The target is the epsilon chain of bacterial ATP synthase, a small subunit of the enzyme's central stalk. The site consists mainly of β-strands, where leucines and valines lie among charged residues, together with an adjoining loop and helical segments.

The target sequence is: MANTFHCSVVTPERAVLETDATLVVFPAWDGEVGIMRGRAPLLTRMGIGLLRVKAEGGETLALYVDGGFAQMVDDKLTILTEQAKDPADLDPEEAQRLLAEAREMKATDPRAFQLRQAALERARVQRRLTSQ

The starting binder is a nanobody, numbered sequentially along its chain: EVQLVESGGGLVQPGGSLRLSCAASGFTFRLSSMSWVRQAPGKGLEWIGRISFFGGTKYNPSLKSLVTISRDNSKNTLYLQMNSLRAEDTATYYCARESVSFQSINPEMDIWGQGTTVTVSS

Here is the predicted structure of the unmutated complex.
Amino acid sequence: MANTFHCSVVTPERAVLETDATLVVFPAWDGEVGIMRGRAPLLTRMGIGLLRVKAEGGETLALYVDGGFAQMVDDKLTILTEQAKDPADLDPEEAQRLLAEAREMKATDPRAFQLRQAALERARVQRRLTSQ
Amino acid sequence: EVQLVESGGGLVQPGGSLRLSCAASGFTFRLSSMSWVRQAPGKGLEWIGRISFFGGTKYNPSLKSLVTISRDNSKNTLYLQMNSLRAEDTATYYCARESVSFQSINPEMDIWGQGTTVTVSS
């Protein structure tokens, strides 16, 4: 018996994925969160990393996601993310450039510090996803 | 049953253009990332490029100016547009379905078509 829920992944530009799924694992701000049908209602901040979907047809999908929110209500999972990319399109040289740039950012006040830390985390995640 | 069937090959003159098609069946095409690969007579396989399930493309740098990959999910069809064709582009052209896992972003090609032959000749 297929034990499915609806999964929608949306960026500011468009809906990038609409499918019925049996399992979704996404990066939350404090670790990975797994979603199956019947999960209690959930609203949480997204982290940076891989969103993985087991689609109803048996396909495994992977998306790189960068921040946003995840909401599970009434067996509908909605992912709102700033960016979604195919992990295969991540570039290890670009990840290295992002890390170097983040390390050079000035942190002269609390907001600038938070921006630098977010840039470092993004670069580190991308480097990790593109390394062996 | 999962199948990929290429078409649109044939004889074309140097400088010409050609669009290849790859008809998919037996799987949810709109959720699959796809690749094009070619093999010239007596040579090894050469990766041309790929298109993700949500439309992003990536190309072999040596071919990037000559090719465009697109898809039509309503027709379960993958396309390869080739322009400014040269004799060295003579090859059998294959489409392939990519497979990914939770641990790897490197695609593996698990299903291949039978190929369509393009001959670039005067």

All structures and binding outcomes here come from computation, and none has been measured. Each candidate is made from the template, the best design so far, and compared with it. Substitutions always refer to the binder, whose binding loops are CDR1, CDR2 and CDR3.

The first candidate combines Arg50Lys and Phe102Glu. Arg50 in CDR2 forms salt bridges with target Asp86 and Asp89, while Phe102 in CDR3 rests against target Arg52, Lys54 and Thr60. Relative to the template, the pair is predicted to bind worse. No reliable pose emerges. Glutamate might seem suited to the basic neighbours, but losing the ring may outweigh any attraction, and the lysine may share the blame.

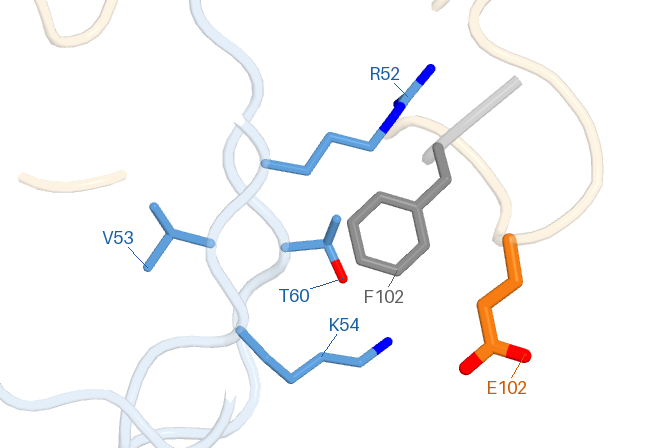
Phe102Glu overlaid on the template's pose near target Arg52, Lys54 and Thr60, with the old side chain gray, the new one orange and target residues blue. Dashes in these pictures mark polar contacts in a single prediction; the text goes by what most predictions agree on, which may be fewer bonds.

Leu31Asp and Arg50His alter a CDR1 contact with target Leu61 and the same salt bridges. In the prediction, the change seems to hurt greatly. The binder cannot be placed with confidence; a carboxylate beside leucine and the loss of charge pairing are both plausible costs.

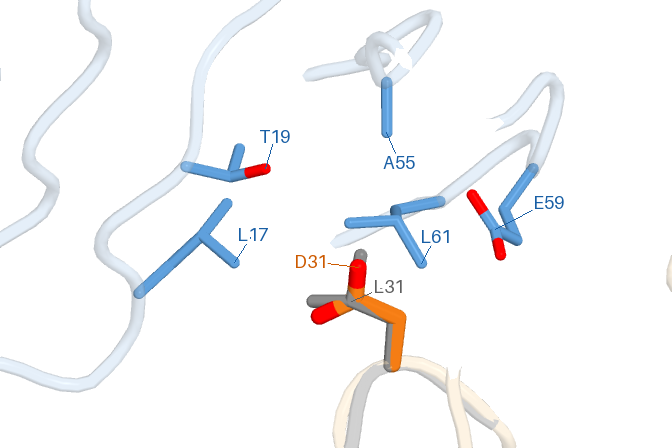
Leu31Asp overlaid on the template's pose near target Leu17, Glu59 and Leu61.

The next candidate joins Arg50Lys and Phe102Leu to Gly56Asn and Lys58Tyr. In CDR2, Gly56 grazes target Asp89, and Lys58 hydrogen-bonds to the backbone of target Ala88. The computed verdict is an impaired binder. With an uncertain pose and four substitutions, no single cause can be assigned.

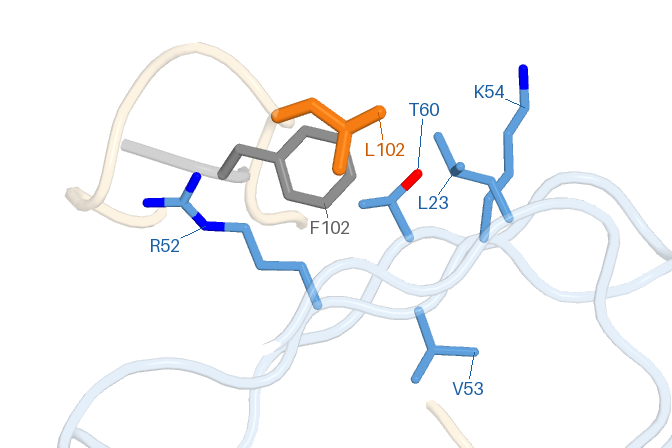
Phe102Leu beside target Leu23, Arg52, Lys54 and Thr60.

Arg50His returns with Ser52Asn, Ser104Gly and Asn106Gly. Ser52 in CDR2 lies against target Asp86; in CDR3, Ser104 has no consistent partner and Asn106 only brushes target Gln132. As modelled, this variant looks neither better nor worse than the template, which is retained. The pose shifts, His50 has no stable contact, and Asn52 hydrogen-bonds to Asp86. Binder Phe27 and Leu31 now meet target Glu59, and Phe53 reaches target Leu17, while some contacts with target Glu18, Leu61 and Leu63 lapse. The rearrangement apparently compensates for the missing salt bridges.

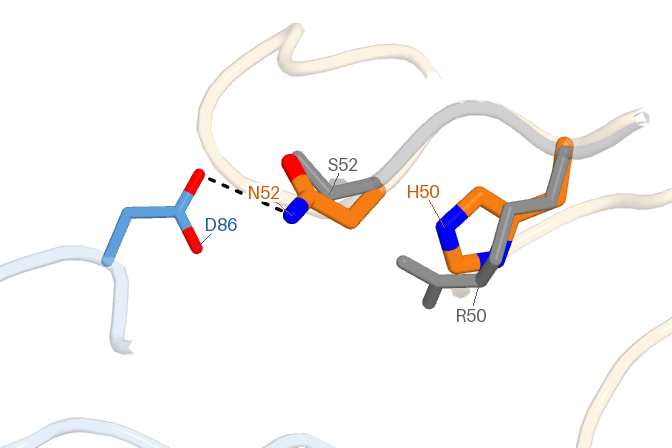
Arg50His and Ser52Asn near target Asp86, with the template overlaid on the new pose.

Phe102Asp alone replaces the ring lying across target Arg52, Lys54 and Thr60. This candidate is expected to bind less well than the template. It has no dependable pose, but the result suggests that the aliphatic stems of these basic residues offer a packing surface that a short acid cannot use.

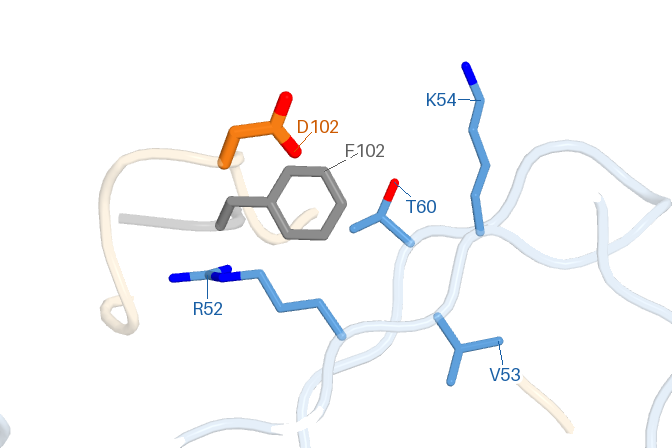
Phe102Asp beside target Arg52, Val53, Lys54 and Thr60.

Phe53Leu changes a CDR2 residue seated against target Leu61 and Leu63. The substitution seems to hurt predicted binding. The pose is unresolved, and the likely explanation is that leucine, although hydrophobic, covers this patch less fully than a broad ring.

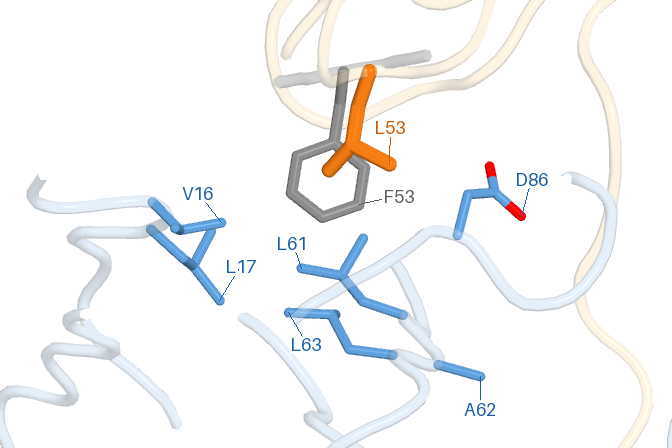
Phe53Leu near target Leu17, Leu61 and Leu63.

Ser32Tyr enlarges a CDR1 residue with no persistent target contact. The computed verdict is an improved binder, and it becomes the template. Tyr32 lies against target Glu59, as binder Leu31 now does, and Phe53 gains contact with target Leu17. The ring probably fills unused space and helps settle its neighbours.

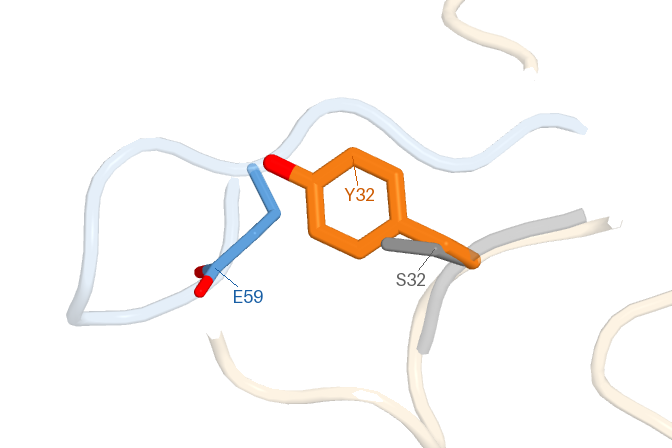
Ser32Tyr beside target Glu59.

Val100Tyr puts a ring in CDR3 where valine touches target Thr60. The modelled variant looks like a far worse binder than the template. No convincing pose is found, perhaps because tyrosine is too bulky for the existing fit against the strand.

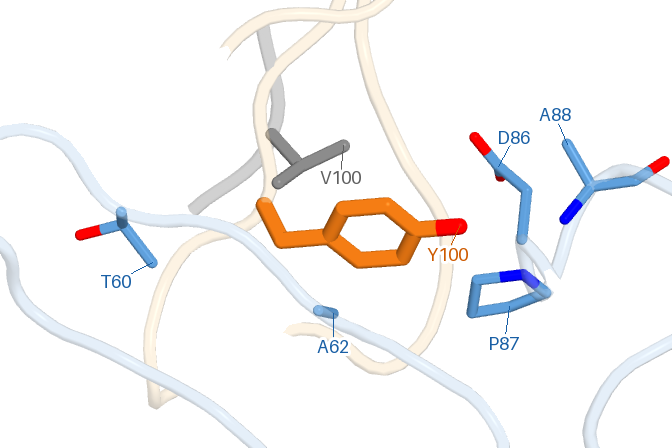
Val100Tyr near target Thr60, Ala62, Asp86 and Pro87.

Arg50Asn and Ile105Gln replace the salt-bridging arginine and a CDR3 isoleucine that contacts target Leu50 and Pro87. Relative to the template, predicted binding is much poorer. The placement is uncertain, and neutral amides may sacrifice both charge pairing and hydrophobic burial.

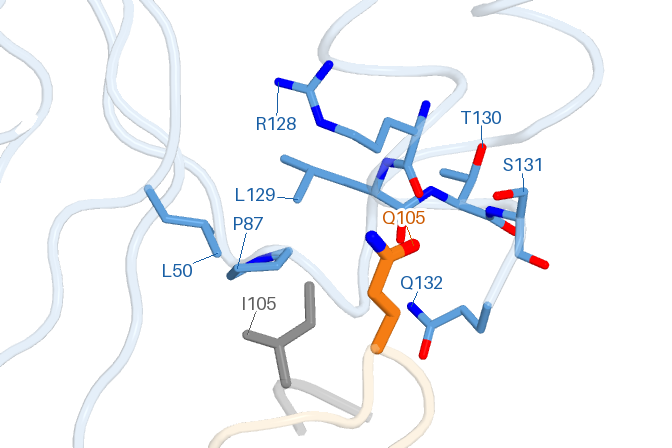
Ile105Gln overlaid on the template's pose near target Leu50, Pro87 and Leu129.

Ser33Asn, Phe54Tyr, Val100Ile and Pro107Tyr span all three loops. Ser33 in CDR1 hydrogen-bonds to target Asp86, and Phe54 in CDR2 sits among target Val16, Leu63, Ala84, Lys85 and Asp86. In CDR3, Val100 meets target Thr60 and Pro107 meets target Ala88. The combination seems to help predicted binding and becomes the template.

Asn33 keeps the bond to Asp86, while Tyr54 adds hydrogen bonds to target Asp89 and the Asp86 backbone. Ile100 extends along target Thr60, Leu61 and Ala62, and Tyr107 bonds to Asp86 and the Ala88 backbone. Binder Ser52 and Lys58 lose their packing against the aspartates. Broader packing and added polar contacts could explain the gain, but no substitution can be credited individually.

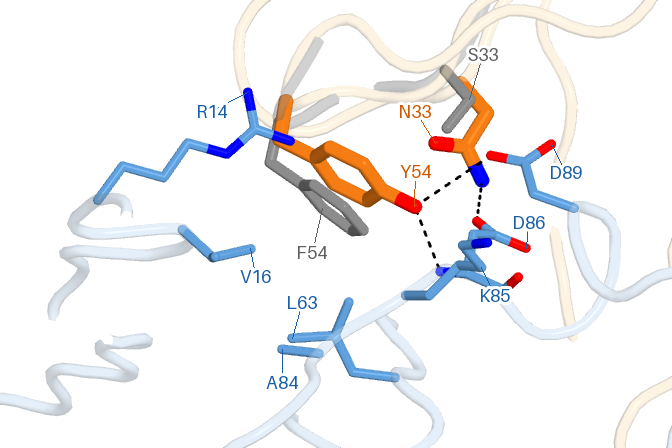
Phe54Tyr and Ser33Asn near target Arg14, Val16, Leu63, Asp86 and Asp89.

Phe102Val shrinks a side chain that now covers target Leu23, Val25, Arg52, Val53, Lys54 and Thr60. The prediction is a severely impaired binder. Valine keeps the backbone hydrogen bond to Arg52 but loses all that packing, which suggests that hydrophobicity is insufficient here without the reach of the ring.

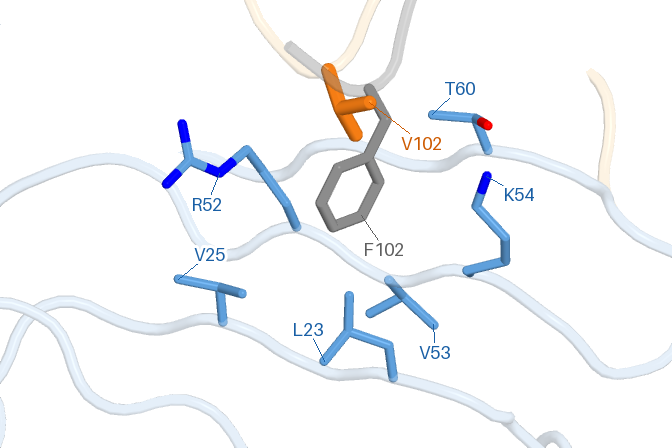
Phe102Val near target Leu23, Val25, Arg52 and Lys54.

Gly56Lys introduces a positive charge where glycine only skims target Asp89. In the model, this looks like a worse binder than the template. Lys56 leans on Asp89 without forming a salt bridge, and binder Tyr107 loses its bond to the target Ala88 backbone. The loop may prefer glycine's small size or flexibility.

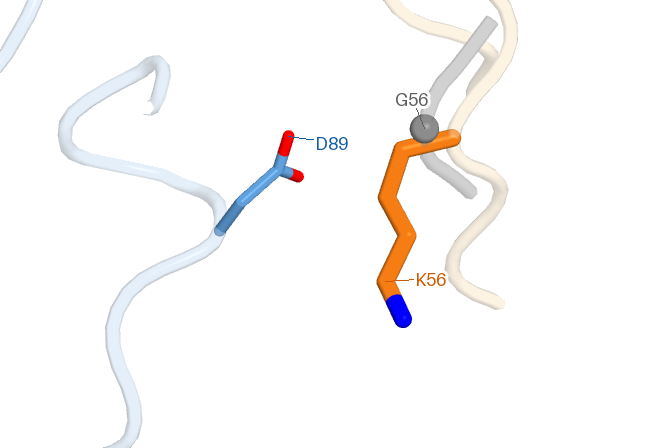
Gly56Lys beside target Asp89.

Another candidate carries Arg50Lys, Lys58Val, Ser104Glu and Ile105Ser. Arg50 pairs with the target aspartates, Lys58 bonds to target Ala88, Ser104 is unengaged, and Ile105 contacts target Leu50, Pro87 and Leu129. It is predicted to bind far worse than the template. No trustworthy pose results, plausibly because polar and hydrophobic contacts are disturbed together.

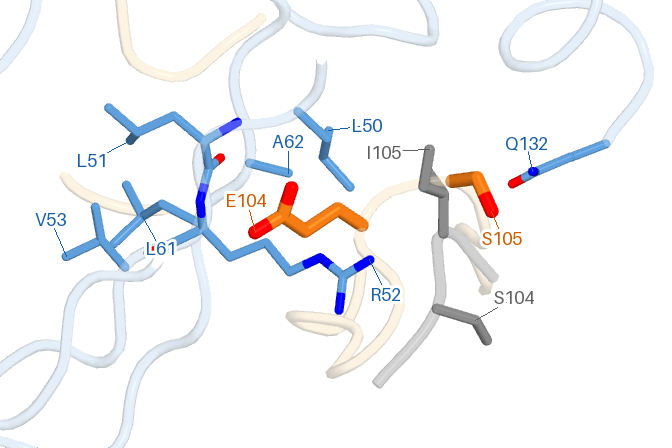
Ile105Ser and Ser104Glu overlaid on the template's pose near target Leu50, Arg52 and Gln132.

Tyr32Lys and Ile105His replace the ring against target Glu59 and the isoleucine among target Leu50, Pro87 and Leu129. The change seems to hurt modelled binding badly. Lys32 gains a salt bridge to Glu59, and His105 bonds to the Leu129 backbone but leaves Leu50. Binder Thr28 and Tyr107 also lose hydrogen bonds. The new polar interactions apparently fail to repay these losses, though either substitution could be responsible.

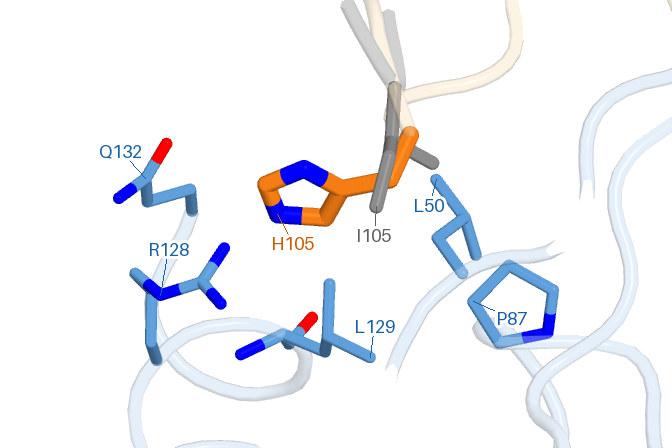
Ile105His near target Leu50, Pro87, Leu129 and Gln132.

Asn33Ser and Tyr107Pro restore two starting residues. Both outgoing residues hydrogen-bond to target Asp86, and Tyr107 also engages target Ala88. The computed verdict is an improved binder, which is adopted as the template. Ser33 keeps the Asp86 bond and Pro107 rests on Ala88. Binder Ser52 and Lys58 regain their packing against the aspartates, although Tyr54 loses its bond to target Asp89 and Phe53 its contact with target Val16. The contacts alone do not explain the gain; less crowding or a stiffer CDR3 might.

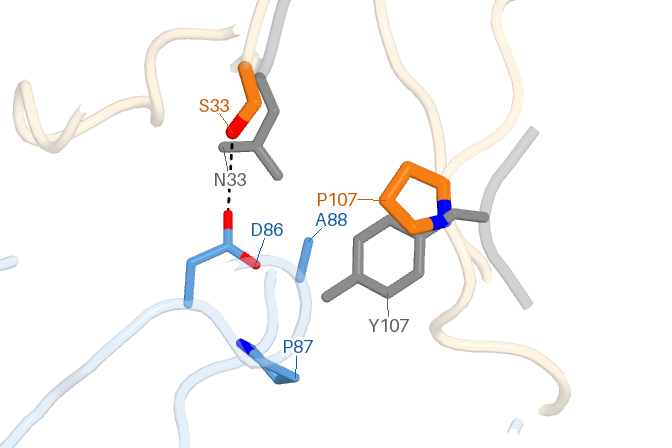
Tyr107Pro and Asn33Ser near target Asp86, Pro87 and Ala88.

Tyr54Glu and Phe102Ile remove two rings, the first among target Arg14, Val16, Leu63, Lys85 and Asp86, the second on the patch around target Arg52. The predicted variant looks like a much weaker binder than the template. Its pose is undetermined. Glutamate may be repelled by the nearby aspartates, and isoleucine may lack the reach of phenylalanine.

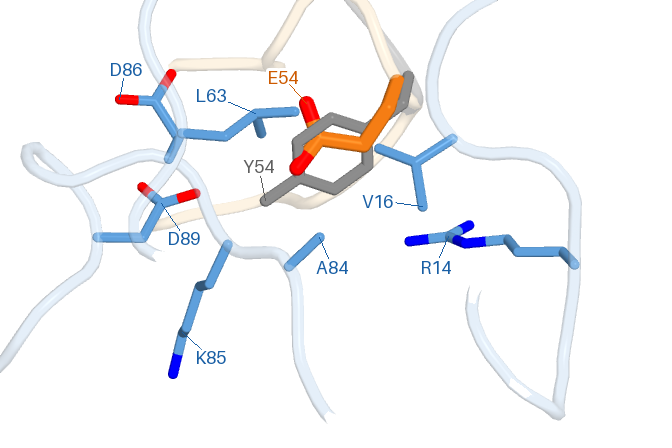
Tyr54Glu overlaid on the template's pose near target Arg14, Leu63, Asp86 and Asp89.

Thr28Asn, Arg30His and Leu31Ser in CDR1 accompany Ile100Tyr. Thr28 lightly touches target Glu59, Arg30 bonds to the target Glu18 backbone, Leu31 contacts target Glu59 and Leu61, and Ile100 lines target Thr60 to Ala62. Relative to the template, this candidate is expected to bind far worse. Asn28 and Ser31 take over bonding to Glu18, His30 makes only glancing contacts, and Tyr100 bonds to target Thr60 and Asp86. However, binder Phe53 leaves target Leu17 and Leu61, and Tyr54 loses its backbone bond to target Arg14. The new bonds probably come at the price of unseating CDR2.

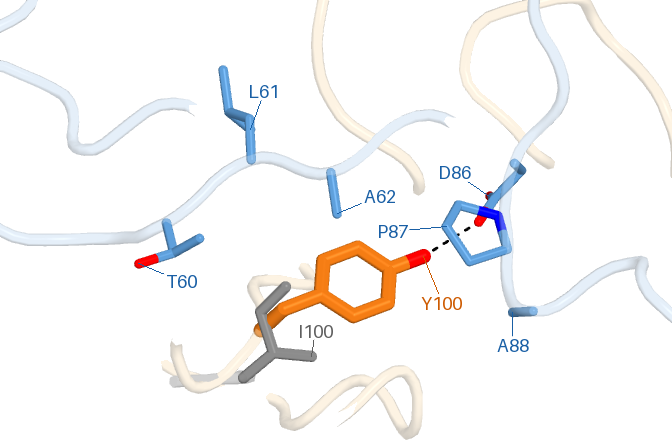
Ile100Tyr near target Thr60, Leu61, Ala62 and Asp86.

The best design overall carries Ser32Tyr, Phe54Tyr and Val100Ile. It has a confidently modelled interface and is predicted to bind far better than the start. Ser32Tyr is supported on its own, and the other two only as a pair.

Its sequence is: EVQLVESGGGLVQPGGSLRLSCAASGFTFRLYSMSWVRQAPGKGLEWIGRISFYGGTKYNPSLKSLVTISRDNSKNTLYLQMNSLRAEDTATYYCARESISFQSINPEMDIWGQGTTVTVSS

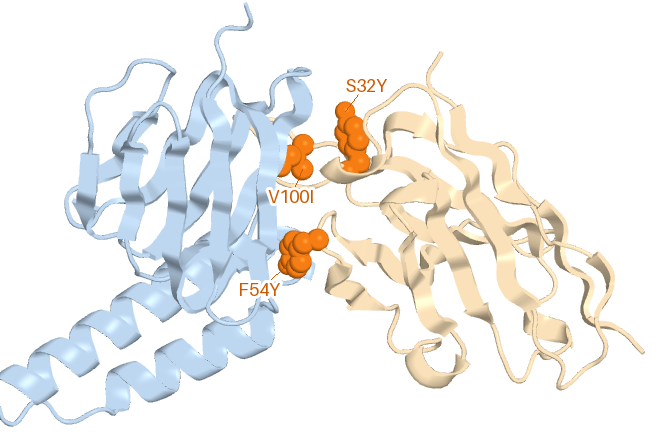
The final complex, with the target pale blue, the binder pale orange and side chains that differ from the start as orange spheres.

The predictions favor a binder that covers the target's strands with well-fitted aromatic and aliphatic side chains. The clearest preferences are for phenylalanine at 102, across target Arg52 and Lys54, phenylalanine at 53, on the target leucines, and tyrosine at 32, against target Glu59. Evidence from combined substitutions supports tyrosine at 54, isoleucine at 100 and 105, and leucine at 31. Around target Asp86 to Asp89, the favored arrangement uses binder Arg50 and Lys58 alongside compact Ser33, Ser52, Gly56 and Pro107, although a shifted pose can do without the arginine. The predictions disfavor smaller or acidic replacements for the rings, tyrosine at 100, lysine at 56 and, less certainly, polar residues at 31 and 105. On this surface, an extra hydrogen bond or salt bridge is not expected to make up for lost hydrophobic packing.